The target is a DUF2087 domain-containing protein from Streptomyces.

Target sequence: MLWRFSEGEGEMTEKPLTHKQALAAVIQALGGTWDTERAVLALRVAGYRPADDEAAGKEARRNLRELAQDGVIVRPDPDQAVYRPA

Starting nanobody, numbered sequentially along the chain: QVQLQESGGGLVQAGGSLRLSCAASGSISNIFATGWYRQAPGKEREFVATINSDGRTDYADSVKGRFTISRDNAKNTVYLQMNSLKPEDTAVYYCAVAQLRGGNWADLRLYWGQGTQVTVSS

Modelled complex:
Amino acid sequence: MLWRFSEGEGEMTEKPLTHKQALAAVIQALGGTWDTERAVLALRVAGYRPADDEAAGKEARRNLRELAQDGVIVRPDPDQAVYRPA
Amino acid sequence: QVQLQESGGGLVQAGGSLRLSCAASGSISNIFATGWYRQAPGKEREFVATINSDGRTDYADSVKGRFTISRDNAKNTVYLQMNSLKPEDTAVYYCAVAQLRGGNWADLRLYWGQGTQVTVSS
Repeated sequence: MLWRFSEGEGEMTEKPLTHKQALAAVIQALGGTWDTERAVLALRVAGYRPADDEAAGKEARRNLRELAQDGVIVRPDPDQAVYRPA
Repeated sequence: QVQLQESGGGLVQAGGSLRLSCAASGSISNIFATGWYRQAPGKEREFVATINSDGRTDYADSVKGRFTISRDNAKNTVYLQMNSLKPEDTAVYYCAVAQLRGGNWADLRLYWGQGTQVTVSS
């Protein structure tokens, strides 16, 4: 199985993925457990260049919370900020 | 494009060990993670293990303590050491590479190997 956002088009898409969309795609594709640090790594590898570590962490946490609100990921232990695919 | 070559599968008796390899070549910049997944006949493909570009690892509960994922950066190769193998580990094992890009080029690209058969006899 091959899954790529850019594969279905002869040209690059005109609208890049949001951080939320990119995180959703990679979490669903890879599975496993996801915390703030792993989400920051994924965003940085995808080209995100935050002002500092605090900004990076805030961006990652916001996107993880929104994905959980959307039902894309779940937080199995409410006492830990660790997520898994729904 | 990223090309993946898996190797190391085979037939082994319960309690035995195998080491799978996944060699990556091509446009291998911006890799976020490499992972191993498996699919047994009649079952959905399942997560086995991942190693992130920063070296962090994650494992499915069913393999923790028995399987170890590792990476040799000089060879662009990721390994899965499988110890204490059980008949329920029988499956086709696939490696996958997740490549992420940002900005106007942001996309997720997921590349899969062809799979290598692991058969564990009792």

All the structures and binding changes described here are computed predictions, not measurements.

## Trial 1: positions 110 and 111

With p.Leu110Pro and p.Tyr111Phe in CDR3, the nanobody is predicted to bind far worse than the starting design. Leu110 only grazes the target's Trp3, Arg4 and Ala29, and Tyr111 has no consistent contact, yet the variant finds no reliable pose. Proline may distort the loop's backbone, but the two swaps cannot be separated.

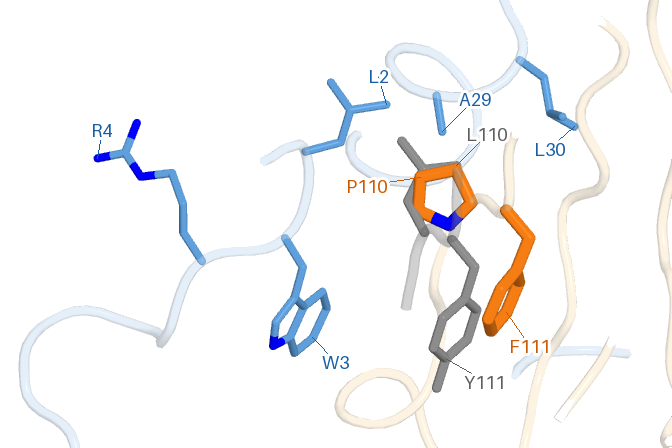
The swaps p.Leu110Pro and p.Tyr111Phe near target Trp3, Arg4 and Ala29, with old side chains gray, new ones orange and target residues blue. Only one of the repeated predictions is pictured each time, with dashes for its possible hydrogen bonds; the discussion ignores those that don't recur across predictions.

## Trial 2: positions 54 and 108

Pairing p.Asp54Gly in CDR2 with p.Leu108Met in CDR3 makes predicted affinity much lower. In the starting design, Asp54 rests against the target's Leu41, and Leu108 against its Trp3, Phe5, Ala25 and Val26. The variant has no dependable placement. Flexible methionine may fill that hydrophobic patch less well, though this is only an inference.

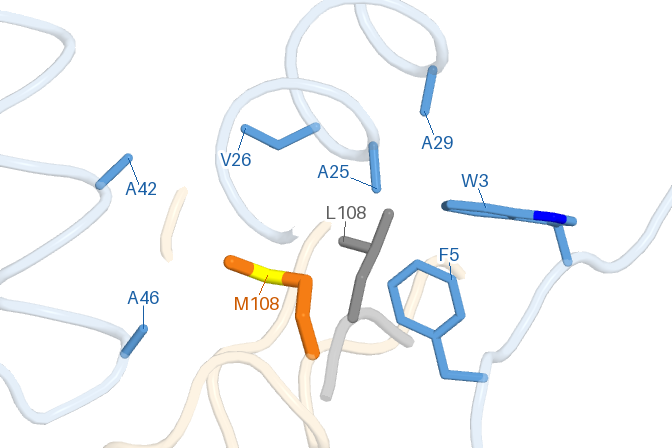
The swap p.Leu108Met, laid onto the earlier pose, near target Trp3, Phe5, Ala25 and Val26.

## Trial 3: positions 105 and 108

The CDR3 swaps p.Trp105Phe and p.Leu108Phe give a design that is predicted to bind better. Trp105 has no stable contact, whereas Phe105 reaches the target's Pro16. Phe108 gives up leucine's contacts with target Trp3 and Phe5 and lies along Ala25, Val26 and Ala29, whose small hydrophobic side chains plausibly suit a flat ring.

The nanobody repositions, its Arg109 leaving target Arg4 and its Ala106 gaining a backbone hydrogen bond with target Leu17. Either swap could be responsible, and both are carried forward in the best design so far.

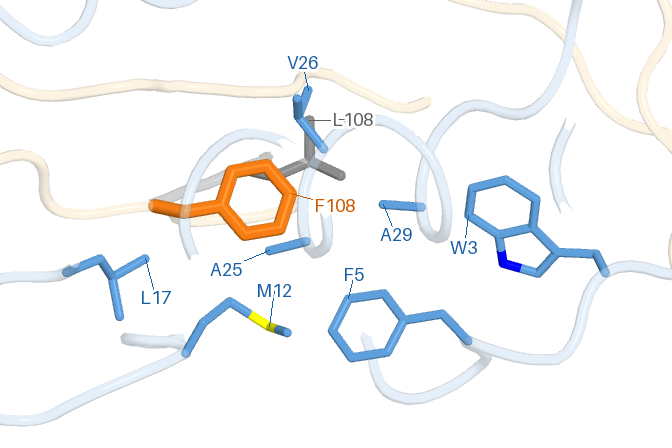
The swap p.Leu108Phe beside target Ala25, Val26 and Ala29.

## Trial 4: positions 98 and 111

Predicted affinity is lower with p.Ala98Met and p.Tyr111His, both in CDR3. Met98 keeps alanine's contact with target Leu30 and adds Val26, while His111 loses tyrosine's faint touch on target Glu9 and Gly10. The pose moves and the nanobody's Ala106 loses its hydrogen bond. Methionine may be too bulky here, although histidine could also contribute.

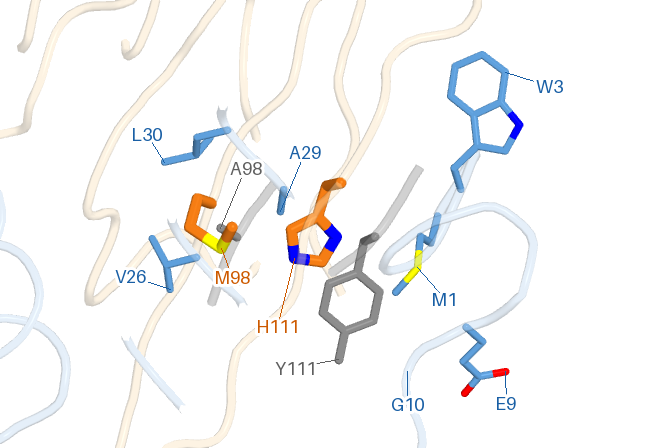
The swaps p.Ala98Met and p.Tyr111His with target Glu9, Gly10, Val26 and Leu30.

## Trial 5: positions 32 and 58

A variant carrying p.Phe32Tyr in CDR1 and p.Asp58Gly in CDR2 is predicted to bind far worse. Phe32 sits in a hydrophobic pocket formed by the target's Val26, Leu30, Trp34, Leu41, Ala42 and Val45. Asp58 makes hydrogen bonds to target Thr33, including its backbone. One swap adds a polar group to the pocket's occupant and the other removes a polar anchor, so either might explain why no convincing pose emerges.

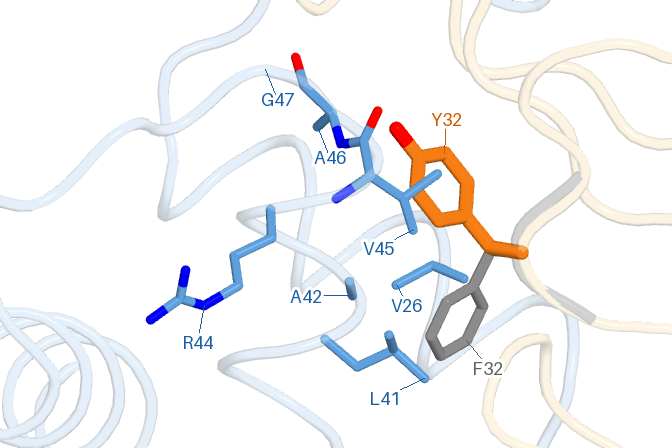
The swap p.Phe32Tyr, laid onto the earlier pose, near target Val26, Leu41, Ala42 and Val45.

## Trial 6: positions 98 and 109

Together, p.Ala98Gly and p.Arg109Tyr in CDR3 lower predicted affinity. Glycine lacks the methyl group that meets target Leu30. Tyr109 leans on target Ser6, where arginine only brushed Glu11 and Met12. As the nanobody moves, its Phe108 trades target Ala25 for Leu30, and its Ala106 loses the bond to Leu17. With trial 4, this hints that alanine is a good size for position 98, though neither trial tests it alone.

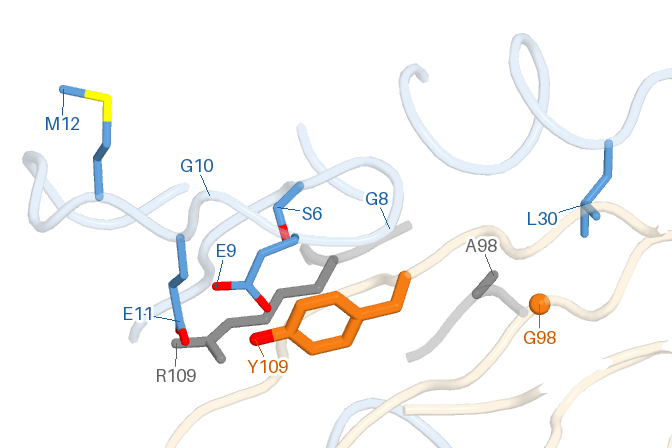
The swaps p.Arg109Tyr and p.Ala98Gly with target Ser6, Glu11, Met12 and Leu30.

## Trial 7: position 58

On its own, p.Asp58Arg is predicted to bind much worse than the best design so far. No reliable pose remains. The swap removes the carboxylate that bonds to target Thr33 and puts a long, positive side chain near target Arg38. Glycine also lacks that carboxylate, so the position probably needs a short, acidic hydrogen-bond acceptor.

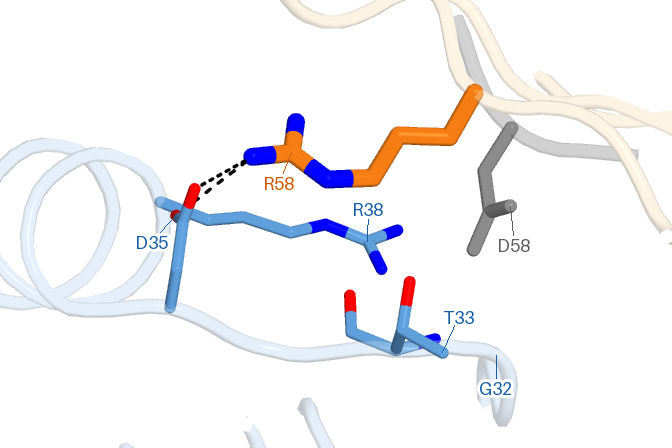
The swap p.Asp58Arg near target Thr33, Asp35 and Arg38.

## Trial 8: positions 32 and 53

The nanobody is predicted to bind worse after p.Phe32Leu and the CDR2 swap p.Ser53Glu. Leu32 retains target Val26, Leu41, Ala42 and Val45 but falls short of Leu30 and Trp34. Position 53 stays peripheral with either side chain. In the altered pose, the nanobody's Ala33 picks up Leu30, but its Asn52 loses target Arg38 and its Leu100 loses Ala42. An underfilled pocket is a plausible cause.

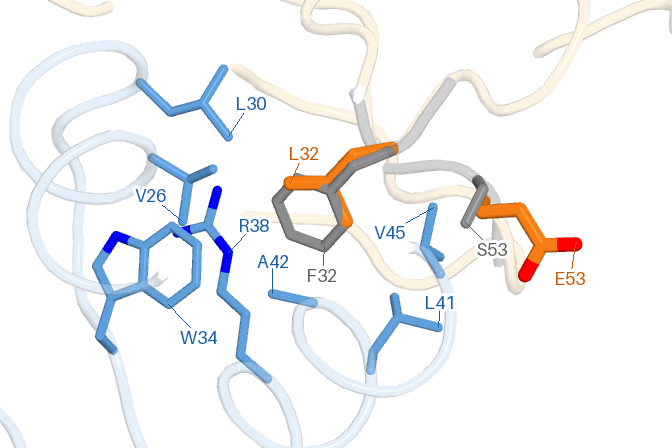
The swaps p.Phe32Leu and p.Ser53Glu with target Leu30, Trp34, Leu41 and Val45.

## Trial 9: position 52

The CDR2 swap p.Asn52Ser leaves predicted affinity essentially unchanged. Asn52 donates or accepts a hydrogen bond at target Arg38 and lies against both Arg38 and Leu41, while the shorter serine hardly reaches either. The pose adjusts, and those contacts appear dispensable. With no gain, the best design so far keeps asparagine.

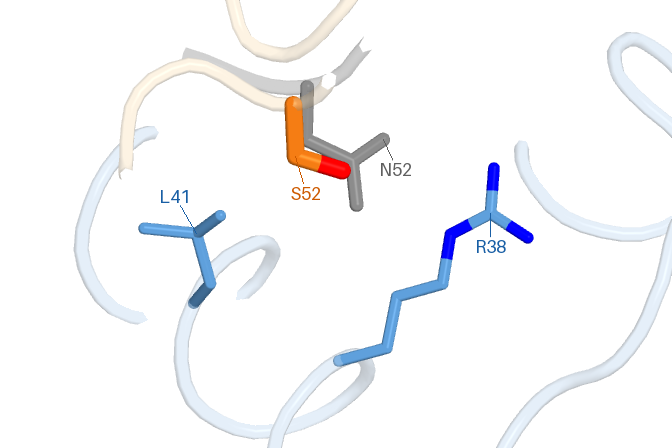
The swap p.Asn52Ser beside target Arg38 and Leu41.

## Trial 10: position 32

Taken alone, p.Phe32Leu gives lower predicted affinity, so trial 8's decline does not require Glu53. Leucine again misses target Leu30 and Trp34, and the nanobody's Ala33 again meets Leu30. Its Asn52 also lets go of target Arg38, but trial 9 suggests that costs little. More likely, the pocket needs the full reach of the phenyl ring.

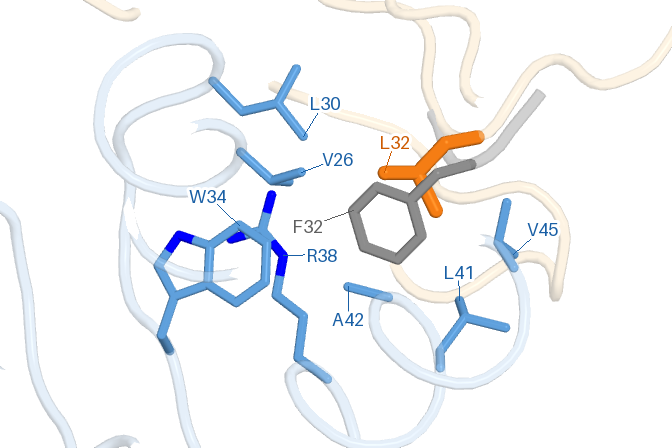
The swap p.Phe32Leu among target Val26, Leu30, Trp34 and Leu41.

## Trial 11: position 100

With p.Leu100Val in CDR3, the design is predicted to bind worse. Leu100 covers target Ala42 and Ala46, whereas valine sits on Val45 and Ala46. The nanobody shifts, weakening the packing of its Asn52 and Phe108 and breaking its Ala106 bond to target Leu17. The shorter side chain probably fills this hydrophobic surface less well.

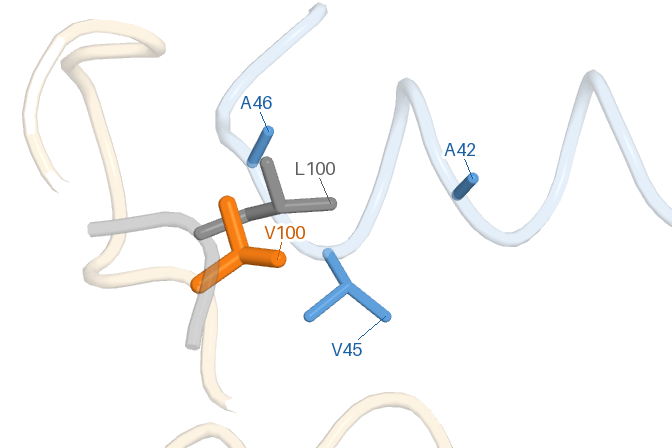
The swap p.Leu100Val beside target Ala42, Val45 and Ala46.

## Trial 12: positions 32 and 56

Predicted affinity falls sharply when p.Phe32Leu is combined with p.Arg56Asn in CDR2. Arg56 forms a salt bridge with target Asp35, which neutral asparagine cannot reproduce. Leu32 alone still gives a defined pose and this pair does not, so the salt bridge probably matters, at least when the pocket is underfilled.

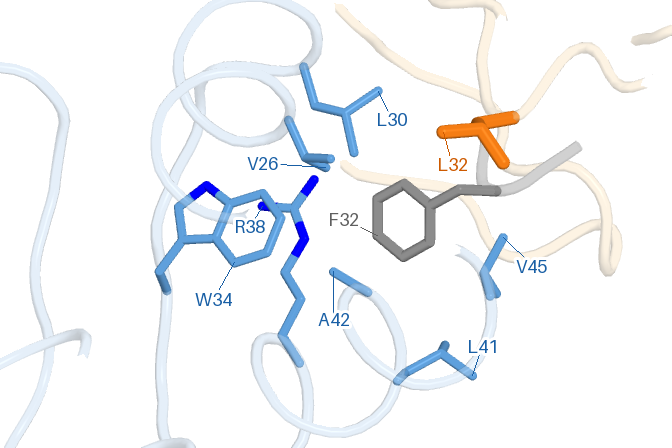
The swap p.Phe32Leu with target Val26, Leu30, Trp34 and Val45.

## Trial 13: position 32

By itself, p.Phe32Tyr is predicted to bind far worse. The variant has no trustworthy pose, so this swap could account for trial 5 without any change at Asp58. Tyrosine adds just a hydroxyl, which would probably be crowded and poorly hydrogen-bonded among the target's hydrophobic side chains. The pocket seems to tolerate a smaller nonpolar residue better than a larger, more polar one.

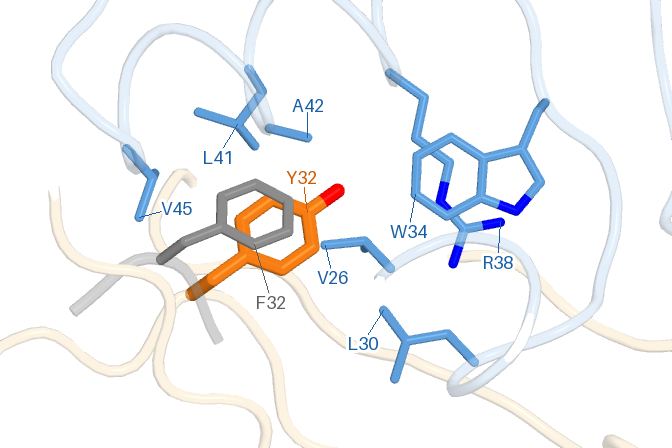
The swap p.Phe32Tyr among target Val26, Leu30, Trp34 and Leu41.

## Trial 14: positions 54 and 100

Predicted affinity is higher with p.Asp54Gly and p.Leu100Phe. Gly54 only skims target Leu41, but Phe100 spans the target's Ala22, Val26, Val45 and Ala46, bridging two helical stretches. The pose changes, and the gain comes despite the loss of the hydrogen bonds from the nanobody's Asn52 and Ala106.

Broader hydrophobic coverage would fit valine's poorer showing, although glycine may share the credit. Since Gly54 is tolerated here, Met108 becomes the likelier cause of trial 2's drop. Both swaps join the best design so far.

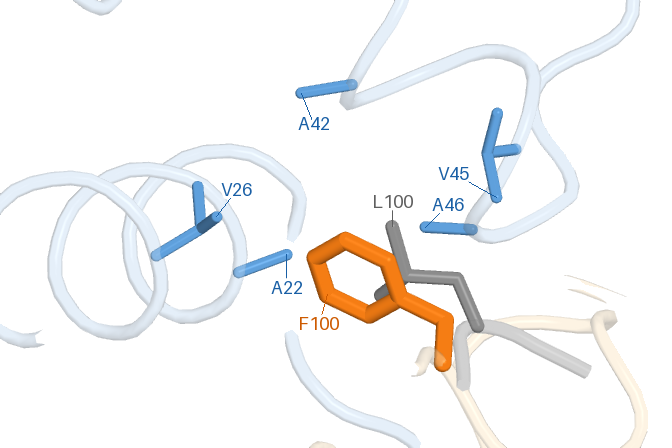
The swap p.Leu100Phe against target Ala22, Val26, Val45 and Ala46.

## Trial 15: position 107

The single CDR3 swap p.Asp107Ser yields a nanobody predicted to bind better. Asp107 lightly touches target Leu17, and serine lightly touches both Leu17 and Trp3, too small a difference to explain the result. Removing a charge beside nonpolar residues may help, or the loop may settle more easily. Ser107 is carried forward.

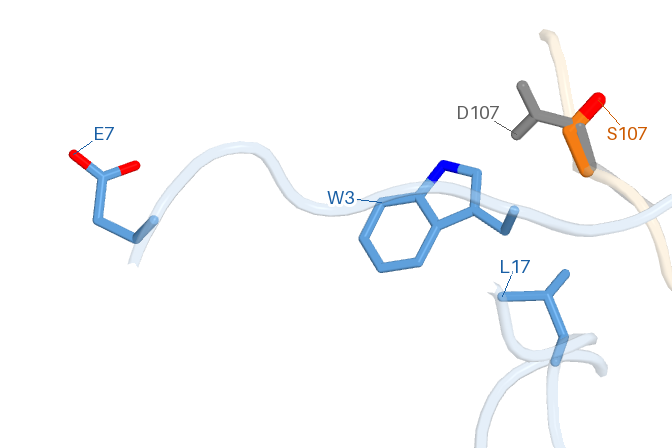
The swap p.Asp107Ser near target Trp3, Glu7 and Leu17.

## Trial 16: positions 33 and 108

Introducing p.Ala33Arg in CDR1 and p.Phe108Met makes predicted affinity far lower. The variant cannot be placed with confidence. Ala33 just brushes target Leu30, an awkward neighbour for a large charged residue, and methionine removes the ring lying on target Ala25, Val26 and Ala29. Both variants with Met108 fare badly, but each carries a second swap.

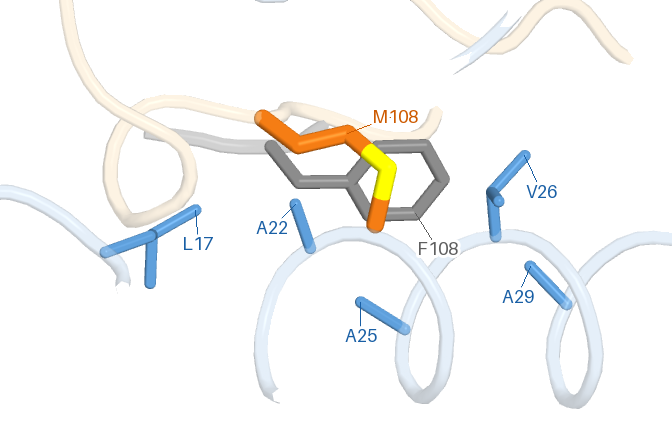
The swap p.Phe108Met, laid onto the earlier pose, near target Ala25, Val26 and Ala29.

## The overall best design

The design from trial 15 is the best overall and is predicted to bind far better than the start. It carries p.Asp54Gly, p.Leu100Phe, p.Trp105Phe, p.Asp107Ser and p.Leu108Phe.

Final sequence: QVQLQESGGGLVQAGGSLRLSCAASGSISNIFATGWYRQAPGKEREFVATINSGGRTDYADSVKGRFTISRDNAKNTVYLQMNSLKPEDTAVYYCAVAQFRGGNFASFRLYWGQGTQVTVSS

In its confidently modelled interface, the nanobody's Phe105 nestles among target Leu17, His19, Ala22, Leu43, Ala46, Gly47 and Tyr48. Its backbone bonds to Leu17 and Ala46, and the backbone of neighbouring Asn104 also bonds to Ala46.

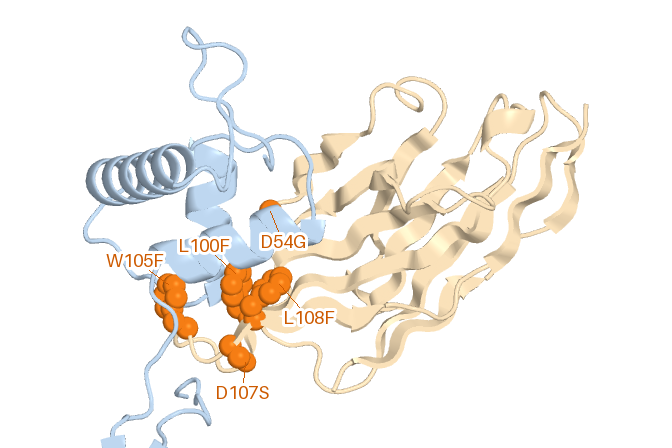
The whole final complex, with the target pale blue, the nanobody pale orange and side chains that differ from the start as orange spheres.

## What this target wants

The predictions favor phenyl rings on the target's hydrophobic helical surface. The clearest case is the binder's Phe32, in the pocket around target Val26, Leu30 and Trp34. The binder's Phe100, Phe105 and Phe108 extend that coverage, though each arrived alongside another swap. Small residues appear to suit binder positions 33 and 98, next to target Leu30, and serine is preferred to aspartate at 107.

At the polar edge, the predictions favor keeping the binder's Arg56 for target Asp35, and its Asp58, which ends up in a salt bridge with target Arg38. The binder's Tyr37 and Thr50 bond to the target's Leu30 backbone and Arg38 respectively but are untested, while positions 52 and 54 look more forgiving.

The clearest things to avoid in the binder are tyrosine or leucine at 32, arginine at 58 and valine at 100. Arginine at 33, asparagine at 56, methionine at 108 and proline at 110 are also suspect, on the weaker evidence of paired swaps.